# Minibinder swaps against a 2Fe-2S ferredoxin-type protein

The target is a 2Fe-2S ferredoxin-type domain-containing protein from Pseudomonadota, and the sequence used may be just one domain of it.

Target sequence: MPPLNIVTFEHNGQTIAVEPGTRLIAAARQAGIFITSDCGGAGECGKCFVTIRDAEAPTPLDLRHVPPDRLVDGARLSCQYIVRRDCSVYIPPGKRRLNRFD

Starting 76-residue minibinder: GPPDVRLRFDPDDPDKAILDVDGQEIPVDFKNPVQRVELDDGTTAIVLRLKNNGLIYVKVGDFPYQIVDGELVRLN

Predicted structure:
């Protein structure tokens, strides 16, 4: 069986196991966490960034849309971030919607 | 076209470099992980070094670059 990657959500300690290649925003949704996004996951609005411990290198969209001060601390667009290994992610309360239709 | 961007490191101080954007030379000090500079034409240049792995990125206006083997390579 292909190995699964464990995503840990630091705000509540919740974990979810996902297949390699799962986008972080989708992993959060599978765990019932609805990250704010205005652009439907296209990566153009910059609203969906979260802080990832030991984050992978930023994409060109991360560099364009995520504030540089946050980039150096591991902020990445959750809609563009591909989960390739176990990771821990912090999603602040203002970035979590009450439900997926807010 | 995109600007001609180079980064030249100080051989005696690994935290110091000169950013060269179309011939305009700007000193950078990587003890500051994020540096913003307004270029002569009003464009903002941003130099950053990631805290977790030391990788260096430069953004000039909308054009992002990564350091690869001592040379800036434009990202899409």
């Amino acid at each position: 069986m292909p190995p699964l990657n464990i995503v840990t959500f630091e705000h509540n300690g919740q974990t979810i196991a996902v297949e390699p290649g799962t986008r972080l925003i989708a992993a959060a949704r599978q765990a019932g966490i609805f990250i704010t996004s205005d652009c439907g996951g296209a990566g153009e609005c910059g609203k969906c960034f979260v802080t990832i411990r030991d984050a992978e290198a930023p994409t060109p969209l991360d560099l364009r849309h995520v504030p540089p001060d946050r980039l150096v601390d591991g902020a990445r667009l959750s809609c563009q971030y591909i989960v390739r290994r176990d990771c821990s992610v912090y999603i602040p309360p203002g970035k979590r919607r009450l439900n997926r239709f807010d | 076209g995109p600007p001609d961007v180079r980064l030249r490191f100080d051989p005696d101080d690994p935290d110091k470099a000169i950013l060269d954007v179309d011939g305009q030379e700007i000193p950078v000090d990587f003890k500051n992980p994020v540096q913003r500079v307004e270029l002569d034409d009003g464009t903002t240049a941003i130099v950053l070094r990631l805290k977790n792995n030391g990788l260096i990125y430069v953004k000039v206006g909308d054009f992002p670059y990564q350091i690869v083997d001592g040379e800036l390579v434009r990202l899409n």

The site runs from target Asp54 to Arg76, across loop, helix and strand. It mixes nonpolar residues (Pro58, Pro60, Leu63, Pro68, Val72) with charged ones (Asp54, Arg64, Asp69, Asp73), and the binder meets it with a β-sheet and adjoining loops.

Every structure and outcome here comes from structure prediction, and no binding was measured. Each round is compared with the template, the best design so far.

## P33V + K51I

P33V + K51I is predicted to bind worse than the starting design, which remains the template. Both binder loop residues originally rest on target Val72, and Lys51 adds a backbone hydrogen bond to it and a salt bridge to target Asp73. The variant has no reliable pose. Isoleucine cannot form that salt bridge and valine frees a backbone that proline restrains, so either swap could be responsible.

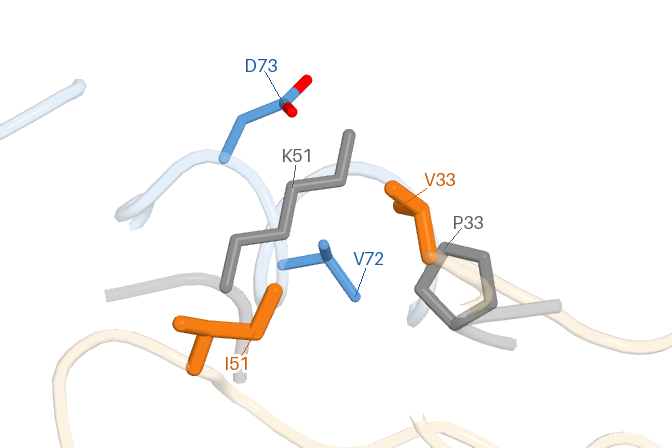
K51I and P33V beside target Val72 and Asp73, with old side chains gray, new ones orange and target residues blue. In every panel, a dashed line is a polar contact in that particular model; some don't hold up in repeat predictions, and the text doesn't count them.

## K59V + P64V

K59V + P64V is predicted to bind far more tightly and becomes the template. Binder Lys59 gives up a hydrogen bond to the backbone of target Leu63, which the valine only grazes. Binder Val64 keeps the proline's contact with Leu63 and also reaches target Arg64. Elsewhere, binder Leu48 settles against target Leu63 and Pro68, binder Asp62 meets Arg64, and binder Asn52 loses its hydrogen bond to target Ala55. Valine suits strands and nonpolar surfaces, so the pair may seat the sheet more snugly.

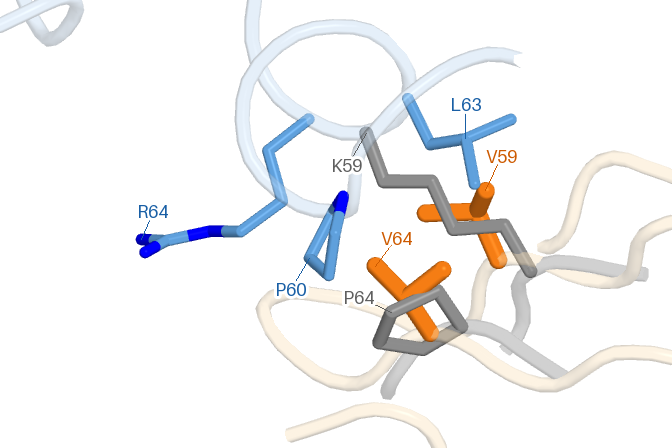
P64V and K59V near target Pro60, Leu63 and Arg64.

## N52Y + L55E

N52Y + L55E ranks higher, and both swaps enter the template. Binder Asn52 only brushes target Asp54 and Ala55, whereas the longer tyrosine lies against both, extends to Asp73 and Gly74, and hydrogen-bonds to Arg76 and the Ala55 backbone. Binder Glu55 skims target Ala57, where leucine had no lasting contact, and binder Leu50 leaves target Pro58. The tyrosine's reach is a plausible reason, though the swaps are not separated.

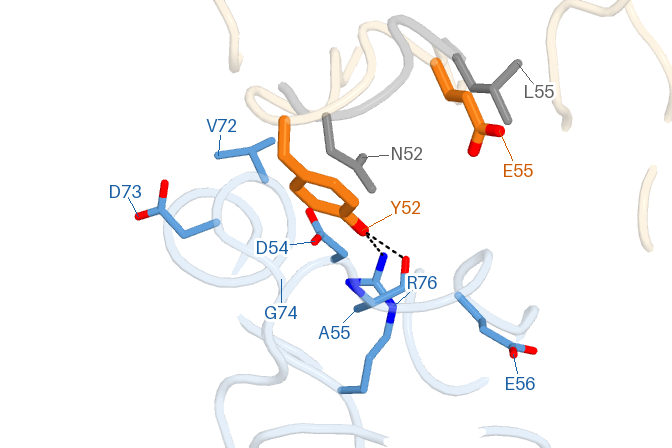
N52Y and L55E with target Asp54, Ala55, Asp73, Gly74 and Arg76.

## P33A + D62H

P33A + D62H is expected to be a much weaker binder and is dropped. In the template, binder Pro33 sits on target Val72 and binder Asp62 forms a salt bridge with target Arg64. The variant cannot be placed with confidence. Alanine may loosen its loop and histidine removes the negative charge, but this round cannot tell those effects apart.

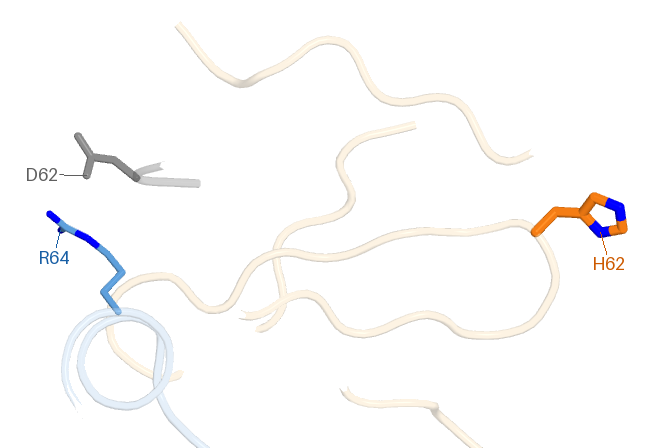
D62H beside target Arg64, with the variant laid onto the earlier design's pose.

## L48A + L75I

L48A + L75I ranks far lower, so the template stays. Binder Leu48 covers target Pro68 and Val72 from a strand, while Leu75, in a loop, has only glancing contact with target Pro60 and Leu63. No dependable pose emerges. Shortening Leu48 probably leaves a hollow in the nonpolar interface, though L75I may contribute.

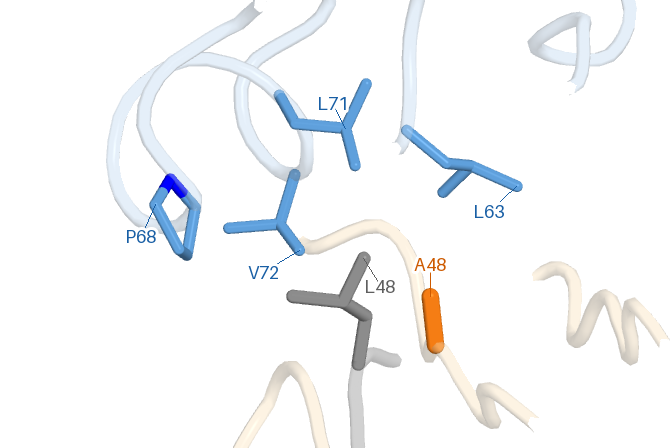
L48A facing target Leu63, Pro68, Leu71 and Val72.

## R36W + V59W

R36W + V59W is predicted to bind much worse and is not kept. Binder position 36 trades a faint contact with target Pro68 for one with Leu63, and binder Trp59 spans target Pro58 as well as Leu63. The pose shifts: binder Tyr52 gains target Val72 and binder Tyr57 gains target Ala57, but binder Val34 and Leu50 lose Val72 and Ile46 loses Pro68. The bulky rings appear to push the sheet off its original footing.

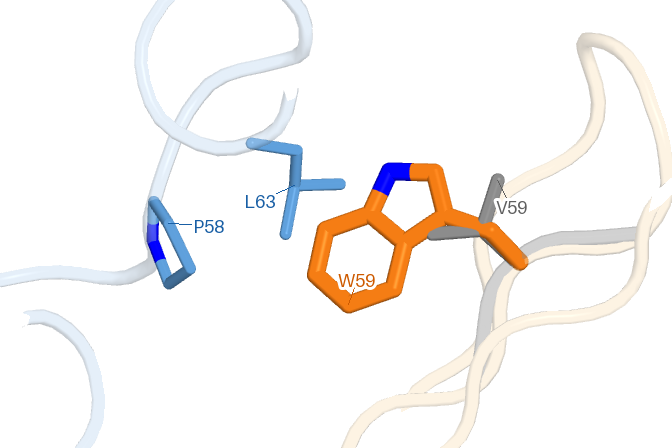
V59W near target Pro58 and Leu63, with the old binder laid onto the new pose.

## Y52N + D62H

Y52N + D62H is predicted to bind better and is carried forward as the template. Restoring binder Asn52 exchanges the tyrosine's broad contacts for a hydrogen bond to target Asp54. Binder His62 only brushes target Arg64, where aspartate made a salt bridge. Binder Leu50 regains target Pro58, while binder Pro33 eases off target Val72. The contacts do not readily explain the gain. Since histidine is tolerated here, P33A looks the likelier cause of the P33A + D62H result.

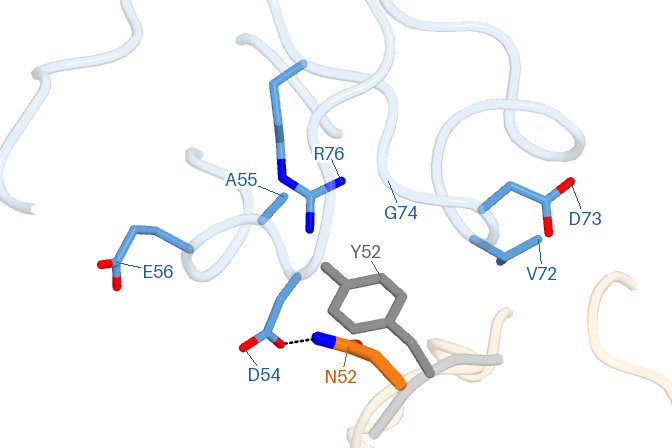
Y52N with target Asp54, Ala55, Asp73 and Arg76.

## E55F + H62Q

E55F + H62Q ranks lower and is set aside. Binder Phe55 finds no stable partner, losing glutamate's light touch on target Ala57. Binder Gln62 lies closer against target Arg64 than histidine does. Binder Val64 moves from target Pro60 toward Arg64, and binder Lys51 no longer rests against target Asp73. The extra contact with Arg64 may not repay these losses.

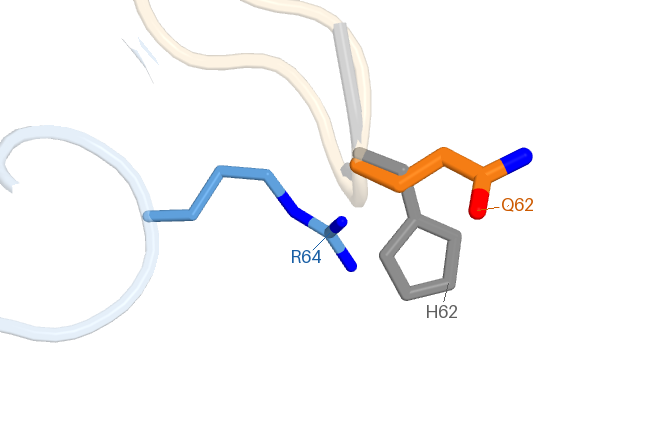
H62Q next to target Arg64.

## V5A + D12N

V5A + D12N ranks about level with the template, which is retained. Neither binder position, in the first strand and a loop, holds a contact before or after. Binder Pro33 gains target Val72 and binder Val64 gains target Arg64, while the salt bridge from binder Arg36 to target Asp69 lapses, all with little net effect.

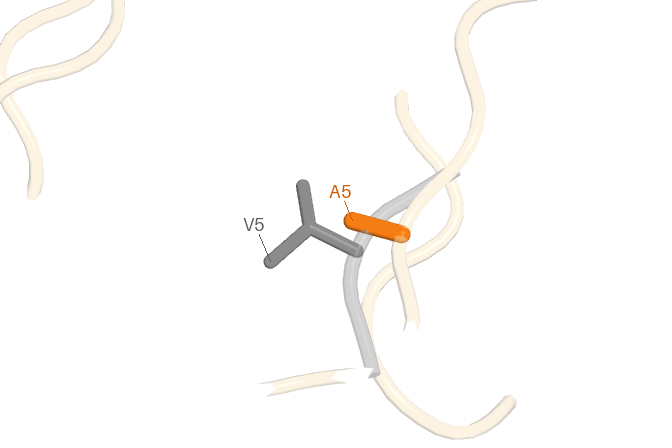
V5A with the old binder laid onto the new pose and no target residue close enough to draw.

## K16R + N53T

K16R + N53T is predicted to bind about as well and is not adopted. Binder positions 16, in a strand, and 53, in a loop, make no lasting target contact with either side chain. The swaps preserve charge and polarity, which fits the even result.

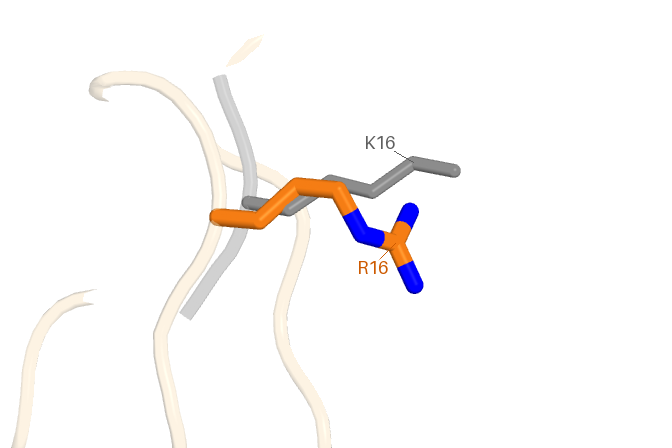
K16R, with no target residue close enough to draw.

## Y57I + N76F

Y57I + N76F is predicted to bind far more weakly and is discarded. Binder Tyr57 lies across target Pro58 and Leu63, whereas the terminal Asn76 only grazes target Arg64. The variant's placement is uncertain. Aromatic rings stack well on proline, and branched isoleucine probably cannot replace that flat surface, although N76F could also matter.

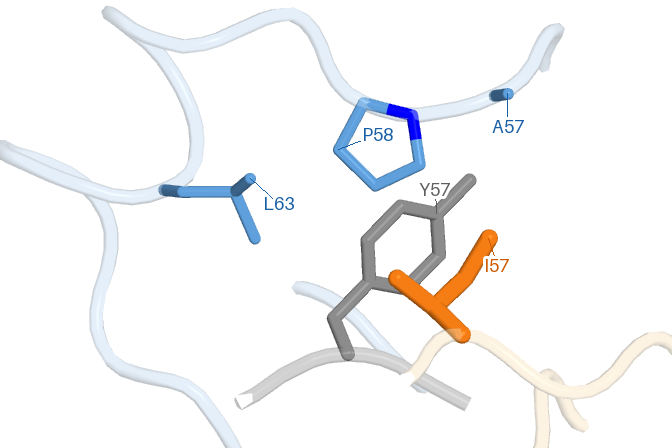
Y57I by target Ala57, Pro58 and Leu63.

## R36Q + R49M

R36Q + R49M is expected to be a weaker binder, leaving the template unchanged. Binder Arg36 forms a salt bridge with target Asp69, while neutral glutamine holds no contact. Binder position 49 skims target Val72 either way, and binder Val64 gains target Arg64. Losing positive charge near an acidic patch may be the cost, but the bridge also lapses with V5A + D12N without clear penalty.

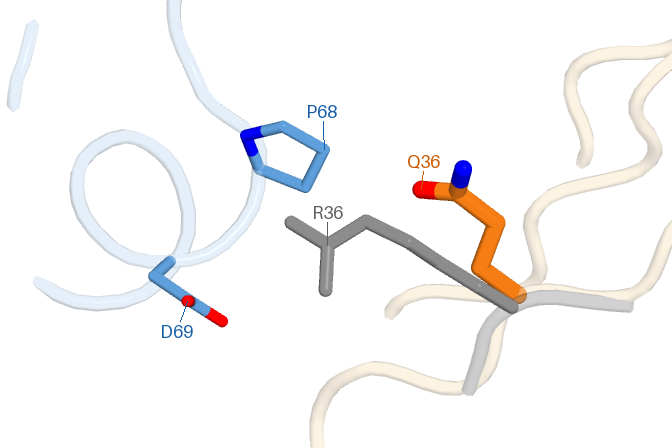
R36Q near target Pro68 and Asp69.

## Y57M + H62D

Y57M + H62D ranks far lower and is rejected. The swaps remove the binder's ring from target Pro58 and Leu63 and restore aspartate near target Arg64, and the prediction yields no trustworthy pose. Earlier templates dock with Asp62, which points to flexible methionine being a poor substitute for tyrosine.

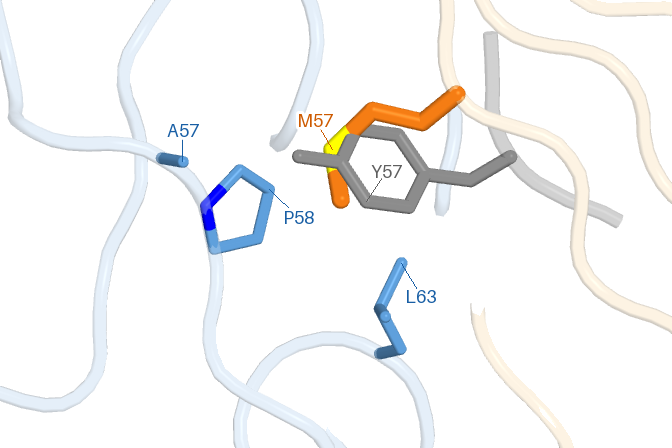
Y57M alongside target Ala57, Pro58 and Leu63.

## Y57V + H62D

Y57V + H62D is predicted to bind much worse, and the template stands. Again there is no reliable pose. Binder His62 has little contact with target Arg64 to lose, whereas valine is probably too short to span target Pro58 and Leu63 as tyrosine does.

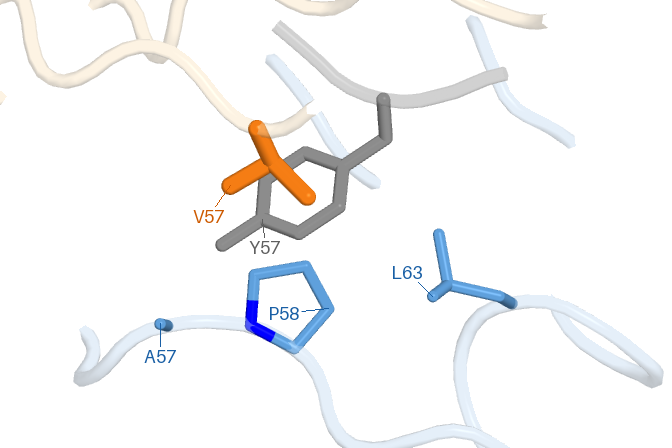
Y57V opposite target Ala57, Pro58 and Leu63.

## P33V + L50T

P33V + L50T is expected to be a far weaker binder and is dropped. Binder Leu50 bridges target Pro58 and Val72, and binder Pro33 lightly touches Val72. The variant does not dock convincingly. Small, polar threonine seems ill suited to this greasy patch, but every variant lacking Pro33 also loses its pose, so either swap may suffice.

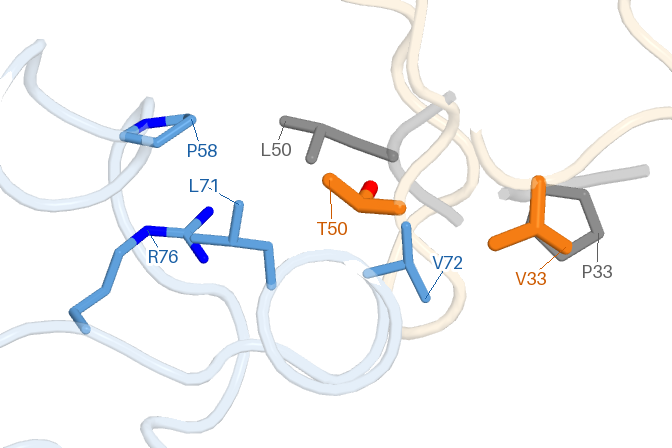
L50T and P33V with target Pro58, Leu71, Val72 and Arg76.

## H62D + V64P

H62D + V64P ranks lower, so neither reversion is kept. Binder Asp62 grazes target Arg64 as histidine does, and binder Pro64 covers target Pro60 and Leu63 as valine does. However, binder Leu48 loses Leu63. Proline may shape the strand less favorably, though the aspartate could share the blame.

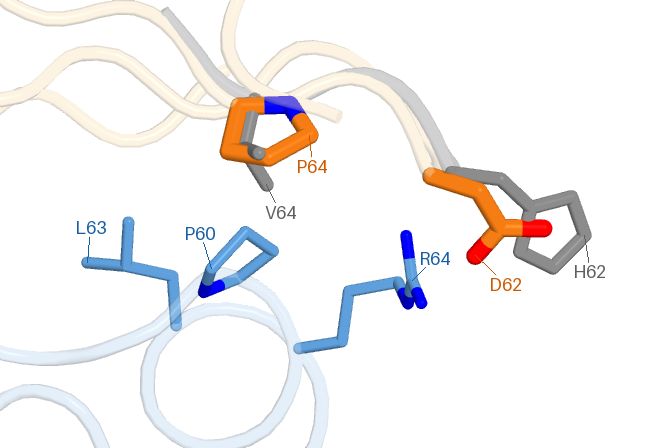
V64P and H62D near target Pro60, Leu63 and Arg64.

## P33Q + Y57H

P33Q + Y57H is predicted to bind far more weakly and is not carried forward. It removes the binder's loop proline beside target Val72 and puts a smaller, more polar ring where tyrosine covers target Pro58 and Leu63. No pose is well supported. Both positions already look sensitive, so histidine alone cannot be judged.

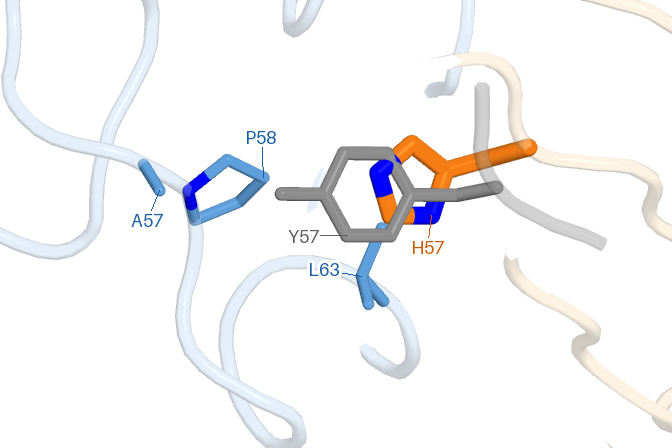
Y57H close to target Ala57, Pro58 and Leu63.

## H62D + Y65F

H62D + Y65F is predicted to bind worse, and the template is kept. Binder Asp62 recovers the salt bridge to target Arg64, and binder position 65 stays out of steady contact. Binder Pro33 gains target Val72, while binder Val64 trades target Pro60 for Arg64. That trade also accompanies E55F + H62Q and may matter more than the added bridge.

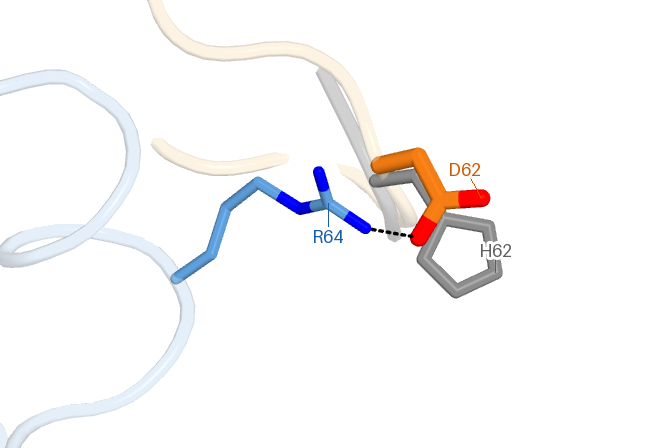
H62D beside target Arg64.

## V34I + N52S

V34I + N52S ranks far lower and leaves the template in place. Binder Val34 fits against target Pro68 and Val72, and binder Asn52 hydrogen-bonds to target Asp54. The variant has no dependable pose. Isoleucine may crowd a close fit, or serine may fall short of Asp54.

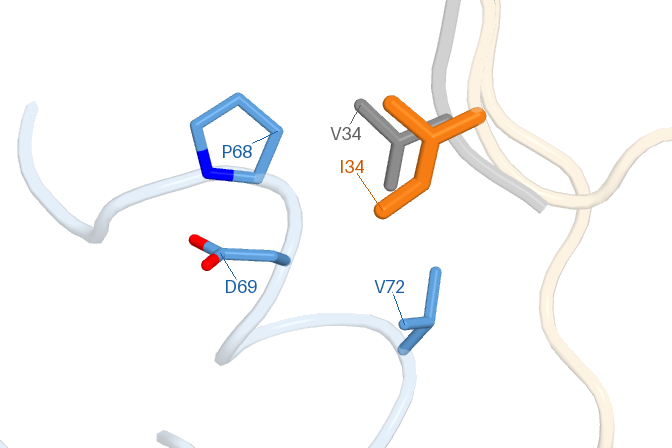
V34I facing target Pro68, Asp69 and Val72.

## The resulting design

The best design comes from the Y52N + D62H round and differs from the start by L55E + K59V + D62H + P64V. It is predicted to bind far better than the starting design, with a confidently modelled interface.

Final sequence: GPPDVRLRFDPDDPDKAILDVDGQEIPVDFKNPVQRVELDDGTTAIVLRLKNNGEIYVVVGHFVYQIVDGELVRLN

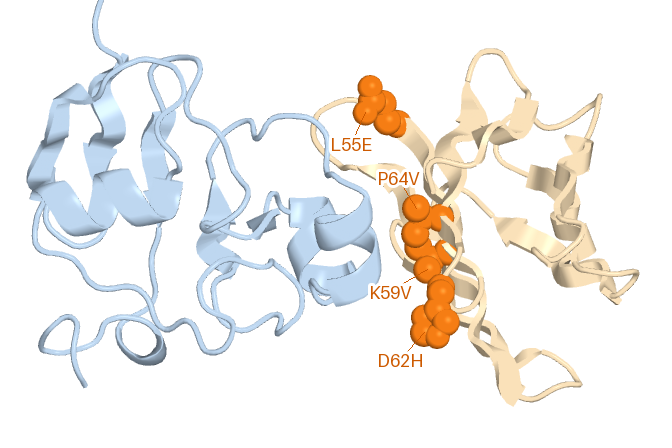
The final complex, with the target pale blue, the binder pale orange and side chains that differ from the start as orange spheres.

## What the target wants from a binder

The predictions favor a closely fitted nonpolar sheet. Binder Val34 and Ile46 meet target Pro68, while binder Val34, Leu48 and Leu50 surround target Val72. Binder Tyr57 lays an aromatic ring across target Pro58 and Leu63, and binder Val64 covers target Pro60 and Leu63. The largest predicted gain comes with valines at binder positions 59 and 64 together.

At the rim, the models favor positive or hydrogen-bonding side chains facing the target's aspartates: binder Arg36 with Asp69, Lys51 with Asp73 and Asn52 with Asp54. Lys51 also hydrogen-bonds to target Val72, backbone to backbone. A salt bridge to target Arg64 appears dispensable, as the best design has histidine at binder position 62.

On the binder, the predictions argue against replacing Pro33 or Tyr57, shrinking Leu48 or Leu50, and placing tryptophans at 36 and 59 together. Because all swaps come in pairs, these single-position preferences remain inferences.